# Side-chain changes in a minibinder directed at a bacterial succinylglutamate desuccinylase/aspartoacylase domain protein

Target sequence: MALPVRVVHGALPGPTVWLNAAIHGDEVCGVEIITRVLRGLSPEYLAGTVLAVPVVNVHGFIGGDRYLPDRRDLNRSFPGSATGSLAAQIAHLFMTEIVSRSDIGIDLHTASNHRSNLPQIRADLDDPPTRRLAEAFGAPVMVHAPSRAGTLRRAATRRGSTVLVYEAGEALRFDEQAIVVGVGGVRRVLAAVGLTSPVDPPDSPSLVSRSTAWVRAPRSGILHLHVSTGAVVARRQVLGTVDDAFANSLAAIRAPRDGLVIGQTRSPIVNRGDAVLHVATID

Starting binder sequence: GRHYRVVFERISERRARILVYDEKGNLVREAEVKLRDEDDGDSFDMVETLDKVMDDLEKEEPGGVSYDVEFPPSISPRAARRVRLELDPH

This is the structural model for those sequences.
């Protein structure tokens, strides 16, 4: 079993940063982000090392599948083990060959199936080194999120790494905004840690959120959203409708709070209780 | 690190249970979740409870913990999807 890894070892001393994508095999924007970042690296001017793993879930990636062939979620399998399931072995290999050699990691994701995310960082914003790198990344929003057991972020941070999670775009599609923001963000982090020469800061500072809420369909039916990711919304604002197939409006979708839309469904067919929007309270 | 199998089980209309098994099949943790009348609140309460259980178990495991989740027939497919979304909100 092997991870496809590209190593860019610089001529000058410096930190080691890993970049990974496709822990979920259908989340392909991060693969393109890594490719574009790598094209811009010159080993003769690099101060440190970049370990790039564009596709962690190779088996899922080949089939366009979030999961491994045994239906395990790789991001519930960290830190893994040398034996056991395929997921456990991939996670173990990533921990031993990438995380153990690195100081900093950027884990690139998209929204899950039939959803899209506004480009955003998820990280421990109560950790000053992590917050500094999240600010340098400069996504439109950064969200304080505690890590969960079994994730790459949790396993790596327990071993001393600083880790950012980038969430942007949709599975199984390229999203140019998600890719361009991601490329810029990765480059700014590499510069901030001294791997590359300084680069321009982001055009504006990231908005900060410490609380998010799902907006759910109150009825089953046909969803018509009036807003998209990036919209600023007010509590009780009508954000869309759920209609039947006979031109009757069954229910309104209302914002539960003032905030920023950081995620949305792309599916017009919804069942009662389905999450249709993700709203972040802005500090 | 150690890998666990987590089972969400509905006991009744107002009660659910989280069962954590080790790789040998031993029950190592059990927690109850009191369910409200709100479907979305229920999935949040289940995941919050699971996070507390797994974080506590991780204190005993220096190498870290990981897990798979299972939903027996007592948990509807819609409820399972909501719990999975809360566990991986993207």
């Amino acid at each position: 079993m092997a991870l496809p890894v590209r190593v860019v070892h610089g001529a000058l001393p410096g930190p080691t940063v890993w970049l990974n994508a496709a822990i979920h095999g259908d989340e392909v924007c991060g693969v393109e982000i890594i490719t574009r970042v790598l094209r811009g690296l010159s080993p003769e001017y690099l101060a440190g090392t970049v370990l790039a793993v564009p596709v962690v879930n190779v088996h899922g990636f080949i089939g366009g599948d979030r999961y491994l062939p045994d239906r395990r979620d790789l991001n519930r399998s960290f830190p893994g083990s040398a034996t056991g399931s395929l997921a456990a072995q991939i996670a173990h290999l990533f921990m031993t060959e990438i995380v153990s050699r690195s100081d900093i990691g950027i884990d690139l994701h998209t929204a899950s199936n039939h959803r899209s995310n506004l480009p955003q960082i998820r990280a421990d914003l109560d950790d000053p080194p992590t917050r500094r790198l999240a600010e340098a990344f400069g996504a439109p929003v950064m969200v304080h999120a505690p890590s969960r057991a079994g994730t790459l972020r949790r396993a790596a941070t327990r071993r001393g790494s600083t880790v950012l999670v980038y969430e942007a775009g949709e599975a199984l599609r390229f999203d140019e905004q998600a890719i361009v923001v991601g490329v810029g963000g990765v480059r700014r982090v590499l510069a901030a840690v001294g791997l590359t020469s300084p680069v321009d800061p982001p055009d504006s500072p990231s908005l900060v959120s410490r609380s998010t809420a799902w907006v759910r369909a109150p009825r089953s039916g046909i969803l018509h959203l009036h807003v998209s990711t990036g919209a600023v919304v007010a509590r009780r604002q009508v954000l869309g409708t759920v209609d039947d197939a006979f031109a009757n409006s069954l229910a309104a979708i209302r914002a539960p709070r003032d905030g920023l839309v950081i995620g949305q469904t792309r599916s017009p067919i919804v069942n009662r209780g389905d999450a249709v929007l993700h709203v972040a309270t802005i500090d | 690190g150690r890998h666990y199998r987590v089972v969400f089980e509905r006991i009744s209309e107002r009660r659910a249970r989280i069962l954590v098994y080790d790789e040998k099949g031993n029950l190592v943790r059990e927690a109850e979740v009191k369910l409200r009348d709100e479907d979305d609140g229920d999935s949040f309460d289940m995941v919050e409870t699971l996070d507390k259980v797994m974080d506590d178990l991780e204190k005993e495991e220096p190498g870290g913990v990981s897990y798979d989740v299972e939903f027996p027939p007592s948990i509807s497919p819609r409820a399972a999807r909501r719990v999975r979304l809360e566990l991986d909100p993207h």

The target is a bacterial protein containing a succinylglutamate desuccinylase/aspartoacylase catalytic domain, and the 90-residue binder meets it at a site rich in arginine. Binder helix 1 faces target Arg148, Arg154 and Arg158, while strand 4 runs beside the target loops bearing Arg76, Ser77 and Gly150. Helix 2 lies near target Arg115 and Arg216, and the binder's C-terminal tail reaches target Trp214, His109 and Glu167.

All structures and binding effects described here are computed rather than measured, and may be mistaken. Each round mutates the best design so far, called the baseline, and is compared with it.

## 1. D55E

Following D55E, the binder is predicted to bind far more weakly. Asp55 in binder helix 1 forms a salt bridge with target Arg154, whereas Glu55 finds no lasting partner. The binder shifts, separating its Asp40 from target Arg216 and its Leu87 from target Arg76 and Arg148. Since the charge is conserved, the extra methylene is the likely difficulty.

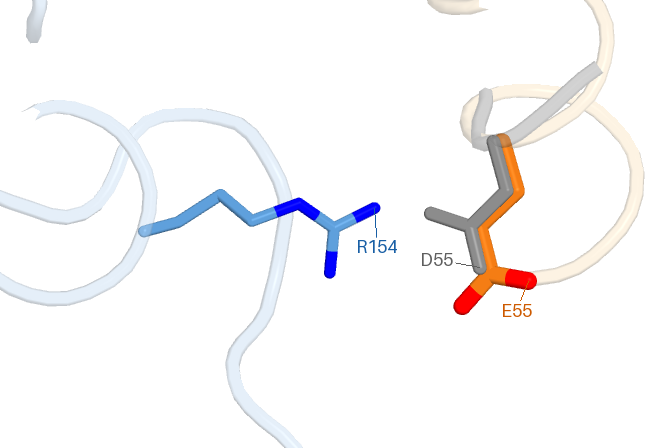
D55E beside target Arg154, with the old side chain in gray, the new one in orange and the target in blue. Here and below, any dashes link polar atoms that lie close in one sampled model; the text goes by what most predictions agree on, which may be fewer bonds.

## 2. D55E/D88S

With D55E/D88S, computed binding comes out weaker than for the baseline. The binder again loses its bridge to target Arg154 and sits differently. In helix 2, Ser88 gives up the aspartate's salt bridge with target Arg66, but also its unfavorable proximity to target Asp73. That relief might explain why the penalty is smaller than for D55E alone.

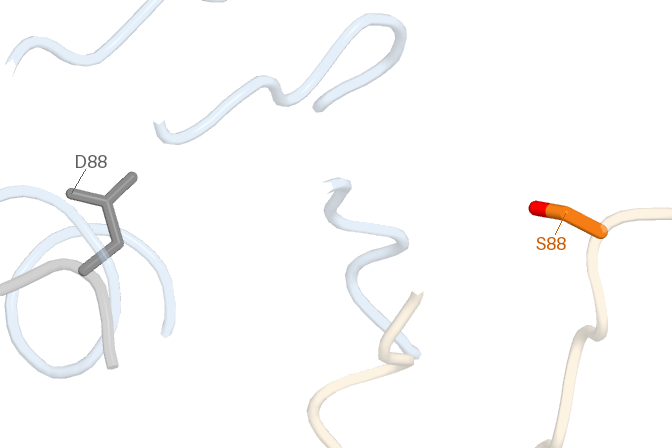
D88S, with the old binder laid onto the new pose and no target residue near enough to draw.

## 3. E61Q

Per the model, E61Q probably leaves recognition of the target intact. Binder loop residue Glu61 makes a backbone hydrogen bond to target Arg158, while Gln61 holds no consistent contact and the binder takes another pose. The contacts do not explain why this rearrangement costs so little, and the mutation is not kept.

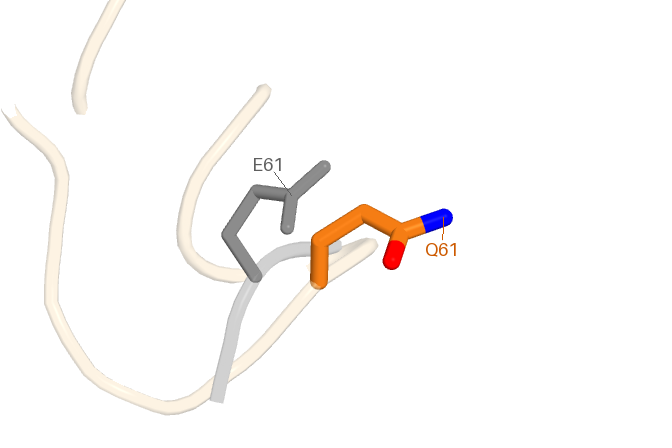
E61Q, with the old binder superposed on the new pose and no target residue within drawing range.

## 4. R82W

The prediction for R82W is that binding is sharply down. Arg82 in binder helix 2 lies near the like charge of target Arg216, but hydrogen-bonds to the backbone of target Arg272 and rests against Gly273. With tryptophan, the binder cannot be placed reliably. A rigid indole may be too bulky here, although there is no dependable structure to confirm this.

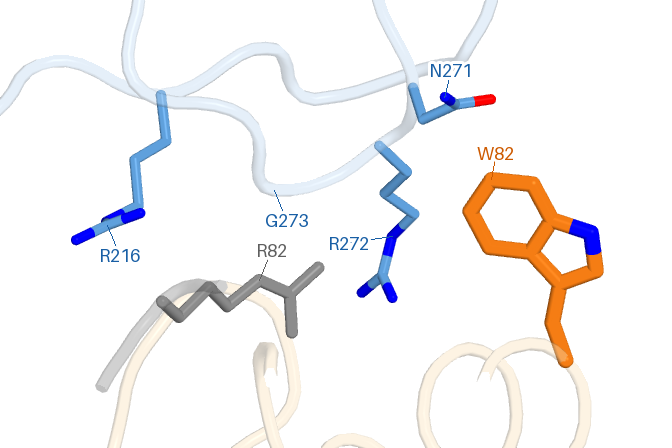
R82W laid onto the earlier pose, with target Arg216, Asn271, Arg272 and Gly273.

## 5. S66T

If S66T is made, the binder is expected to bind much worse. Ser66 in binder strand 4 rests on target Ser77, and threonine additionally touches Arg76. However, neighboring binder Tyr67 loses its backbone hydrogen bond with target Arg76 and its packing against Arg76 and Ala149. The branched side chain plausibly displaces the strand, and a new hydrogen bond from binder His90 to target Arg122 does not compensate.

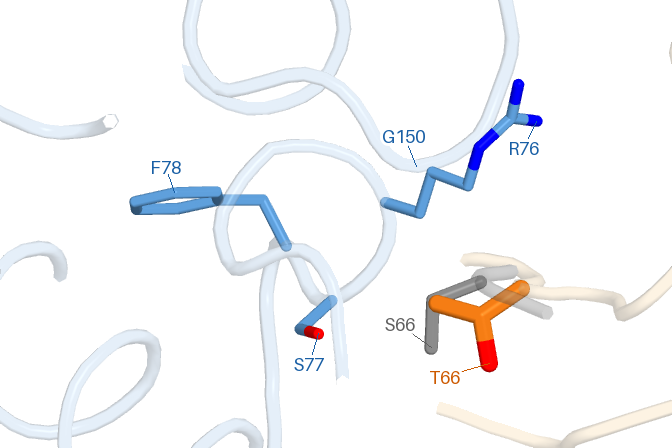
S66T among target Arg76, Ser77, Phe78 and Gly150.

## 6. R78H

Following R78H, the binder is predicted to bind about as strongly as before. Arg78 in binder helix 2 only grazes target Asn271 and Arg272, whereas histidine packs against Asn271 and hydrogen-bonds to it. Binder Arg81 also gains a salt bridge with target Asp274. These additions bring no evident advantage, so the baseline stands.

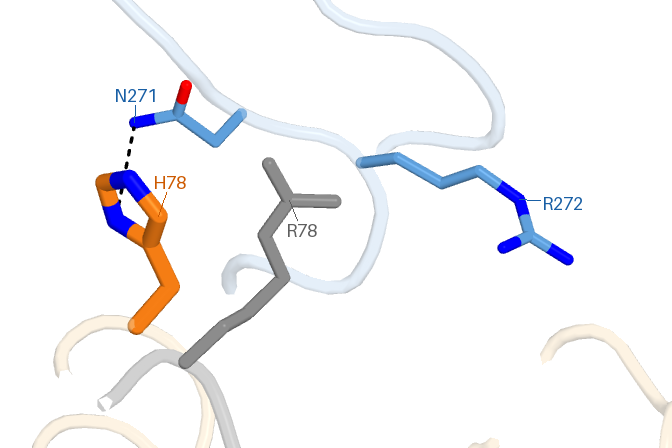
R78H near target Asn271 and Arg272.

## 7. Y67S

With Y67S, modelled binding is far weaker than for the baseline. Binder Tyr67 pairs its backbone with that of target Arg76 and lies against Arg76 and Ala149, but the serine variant yields no trustworthy complex. Serine could in principle make the same backbone bond, which suggests that the aromatic ring helps to seat strand 4.

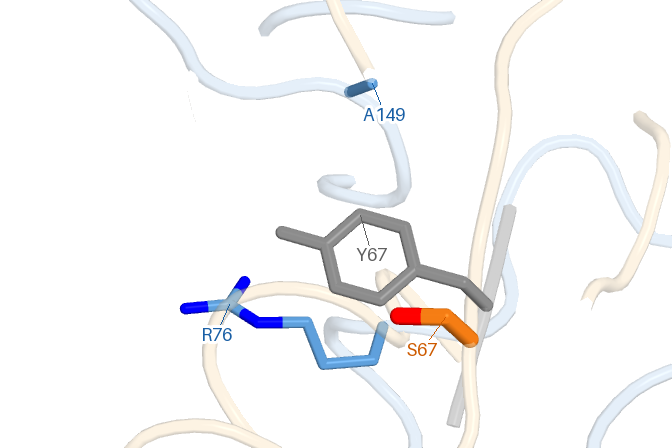
Y67S laid onto the earlier pose, with target Arg76 and Ala149.

## 8. L85I/P89V

According to the model, L85I/P89V probably impairs recognition of the target. Binder Leu85 in helix 2 leans on target Arg115, and Pro89 in the tail on target Trp214. Neither replacement maintains a contact, and the binder docks differently. Side chains branched at the beta carbon may fit this end of the helix poorly, but the two effects cannot be separated.

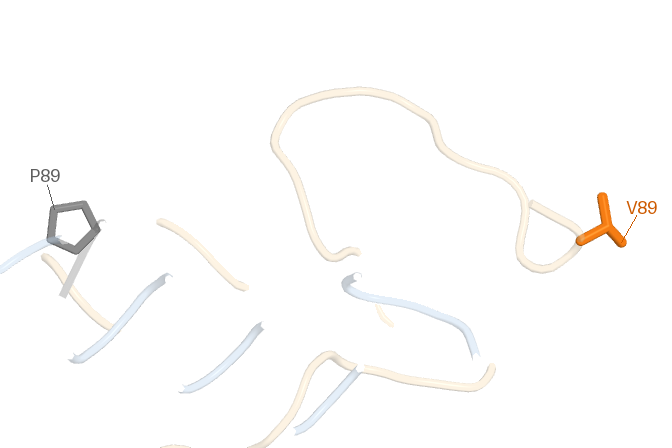
P89V, with the old binder laid onto the new pose and no target residue close enough to show.

## 9. D40R/Y67Q

For D40R/Y67Q, predicted binding is steeply down. In the baseline, binder Asp40 in helix 1 lies against target Arg216, and binder Tyr67 against target Arg76 and Ala149. The variant has no well-defined position on the target. Repulsion between arginines and loss of the ring, as in round 7, are both plausible causes.

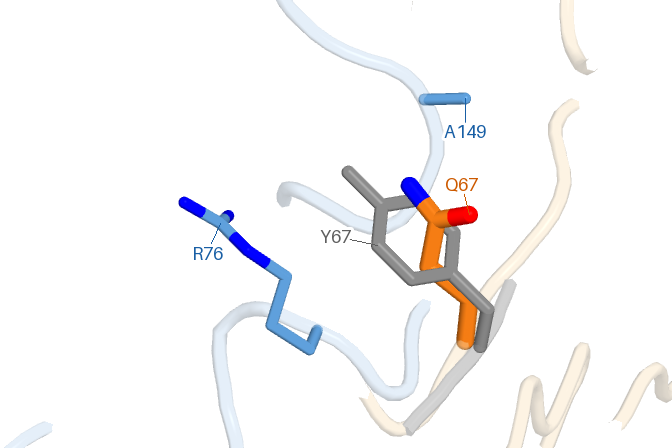
Y67Q laid onto the earlier pose, beside target Arg76 and Ala149.

## 10. L85D/P89E

If L85D/P89E is made, the binder is expected to bind better. Where leucine simply packed against target Arg115, binder Asp85 forms salt bridges with target Arg115 and Arg216. Binder Glu89 retains the proline's contact with target Trp214, adding a salt bridge to target Arg122 and a backbone hydrogen bond to Arg148.

Unlike the nonpolar pair of round 8, carboxylates complement the surrounding arginines. This probably accounts for the gain, though neither mutation can be credited alone. The double mutant becomes the baseline.

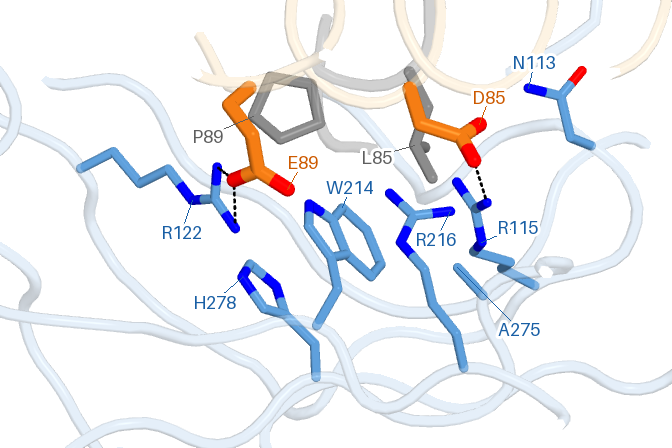
L85D/P89E with nearby target residues, including Arg115, Arg122, Trp214 and Arg216.

## 11. E58D

Following E58D, predicted binding is about as strong as before. The shorter acid in binder helix 1 keeps the salt bridges to target Arg154 and Arg158, and exchanges packing on Arg158 for a backbone hydrogen bond. Elsewhere, binder Gly1 loses its backbone bond with target Gly80. Charge appears to matter more than length at position 58, and the baseline keeps its glutamate.

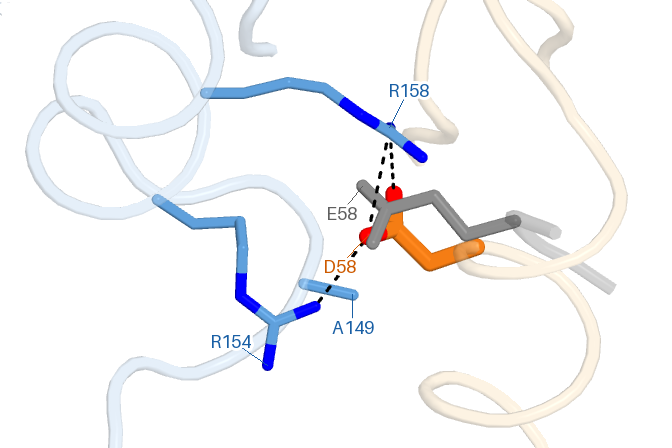
E58D with target Ala149, Arg154 and Arg158.

## 12. D51S

With D51S, computed binding falls below that of the baseline. Asp51 in binder helix 1 packs against target Arg148 and forms a salt bridge with it, whereas serine offers only a hydrogen bond. Binder Leu87 also loses its backbone bond to that arginine. A neutral hydroxyl seems an inadequate substitute for the carboxylate.

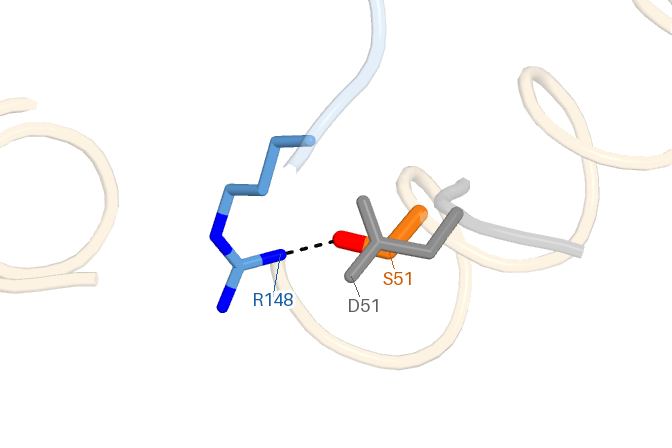
D51S next to target Arg148.

## 13. E86K

Per the model, E86K probably preserves recognition of the target. Glu86 in binder helix 2 has a salt bridge with target Arg216 and a backbone hydrogen bond to target Arg148, while lysine merely brushes Arg148. The contacts do not explain this tolerance of charge reversal. The mutation is not carried forward.

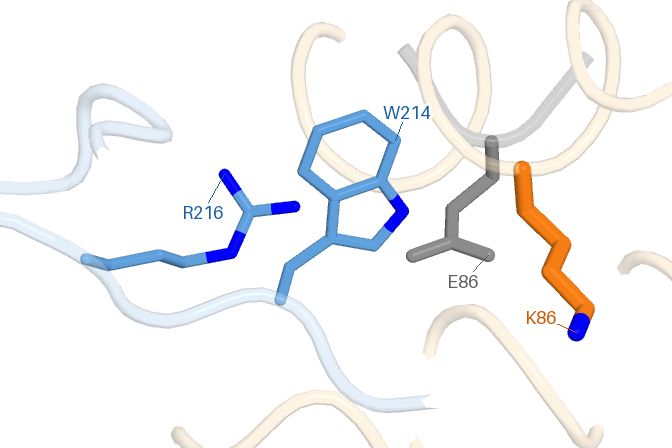
E86K near target Trp214 and Arg216.

## 14. D88E

The prediction for D88E is that binding is essentially flat. Binder Glu88 keeps the salt bridge with target Arg66, packs against it and hydrogen-bonds to target Ser112, without the aspartate's close approach to target Asp73. Despite these seemingly better surroundings, either acid appears to serve, and the baseline is unchanged.

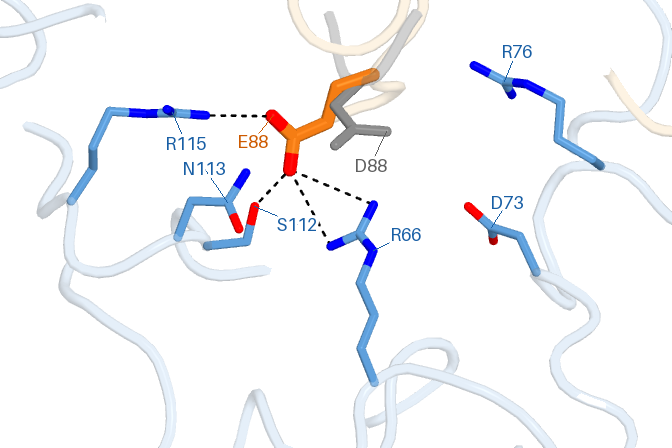
D88E among target residues including Arg66, Asp73, Arg76 and Ser112.

## 15. S66G/D68P

If S66G/D68P is made, the binder is predicted to bind far worse. Binder Gly66 only skims target Ser77 and its surroundings, and binder Pro68 forfeits the aspartate's packing and salt bridge with target Arg72. The bond from binder Gly1 to target Gly80 also disappears. Flexible glycine and proline, which lacks an amide hydrogen, both tend to destabilize strands, so either could be responsible.

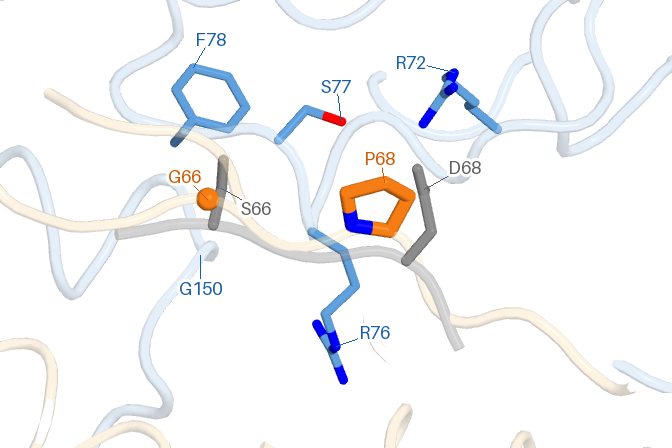
S66G/D68P with target Arg72, Arg76, Ser77, Phe78 and Gly150.

## 16. V47I

Following V47I, the binder is predicted to bind more strongly. Valine and isoleucine at this helix 1 position both make only glancing contact with target Arg148. Elsewhere, binder His90 gains a hydrogen bond to target His109, while binder Pro62 and Leu87 lose backbone bonds to target Arg158 and Arg148, respectively. These changes do not clearly explain the gain, which might reflect better packing within the binder. V47I joins the baseline.

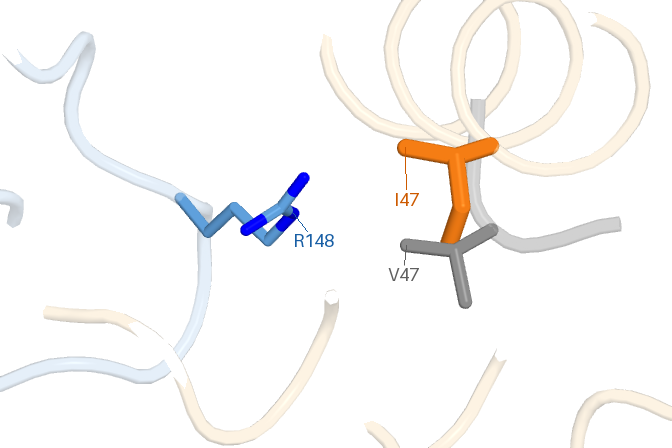
V47I near target Arg148.

## 17. H90P

With H90P, modelled binding comes out about equal to the baseline. The binder's terminal residue loses its hydrogen bonds to target His109 and Glu167 and its packing on His109. Proline still rests against target Val165 and Glu167 and keeps a backbone bond to Arg153. Meanwhile, binder Arg78 settles against target Arg272, and binder Glu89 approaches the like charge of target Glu167. The imidazole seems dispensable, but proline offers no gain and is not adopted.

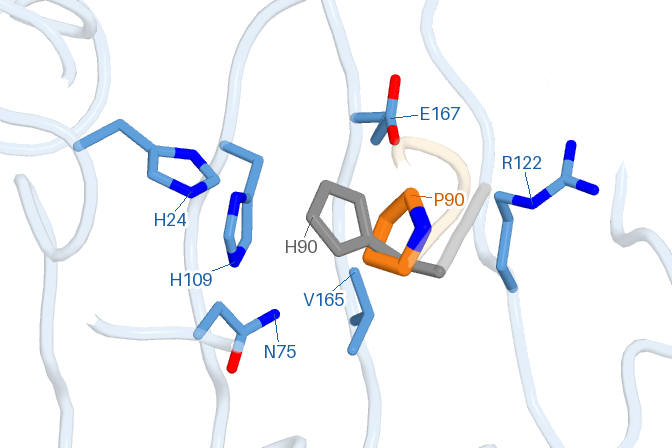
H90P among target residues including His109, Arg122, Val165 and Glu167.

## The resulting design and the target's preferences

The best design carries V47I/L85D/P89E and is predicted to bind far better than the starting binder.

Final binder sequence: GRHYRVVFERISERRARILVYDEKGNLVREAEVKLRDEDDGDSFDMIETLDKVMDDLEKEEPGGVSYDVEFPPSISPRAARRVRDELDEH

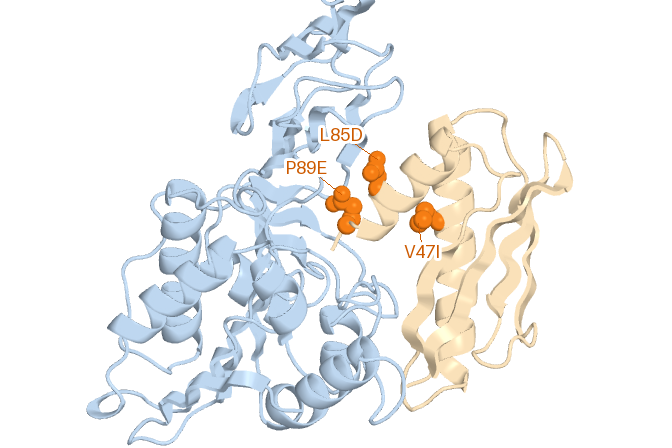
The final complex, with the target in pale blue, the binder in pale orange and the side chains changed by V47I/L85D/P89E as orange spheres.

The predictions favor acidic side chains placed opposite the target's arginines. Along helix 1, binder Asp51 pairs with target Arg148, Asp55 with target Arg154, and Glu58 with target Arg154 and Arg158. Position 58 accepts either acid, but position 55 prefers aspartate to glutamate, and position 51 prefers it to serine. Near the C-terminus, binder Asp85 and Glu89 are favored as a pair, bridging to target Arg216 and Arg122 in the final complex. Isoleucine is preferred to valine at binder position 47, perhaps indirectly.

Shape appears to matter most along binder strand 4, where the predictions favor a small serine at 66, the tyrosine ring at 67 and retention of Asp68 opposite target Arg72. Binder positions 61, 78, 86, 88 and 90 each tolerate the single mutation tried. The changes to avoid there and elsewhere are those that appear to disturb fit or remove a useful charge: threonine at 66, loss of the ring at 67, tryptophan at 82, glutamate at 55, serine at 51, and the combinations S66G/D68P and L85I/P89V.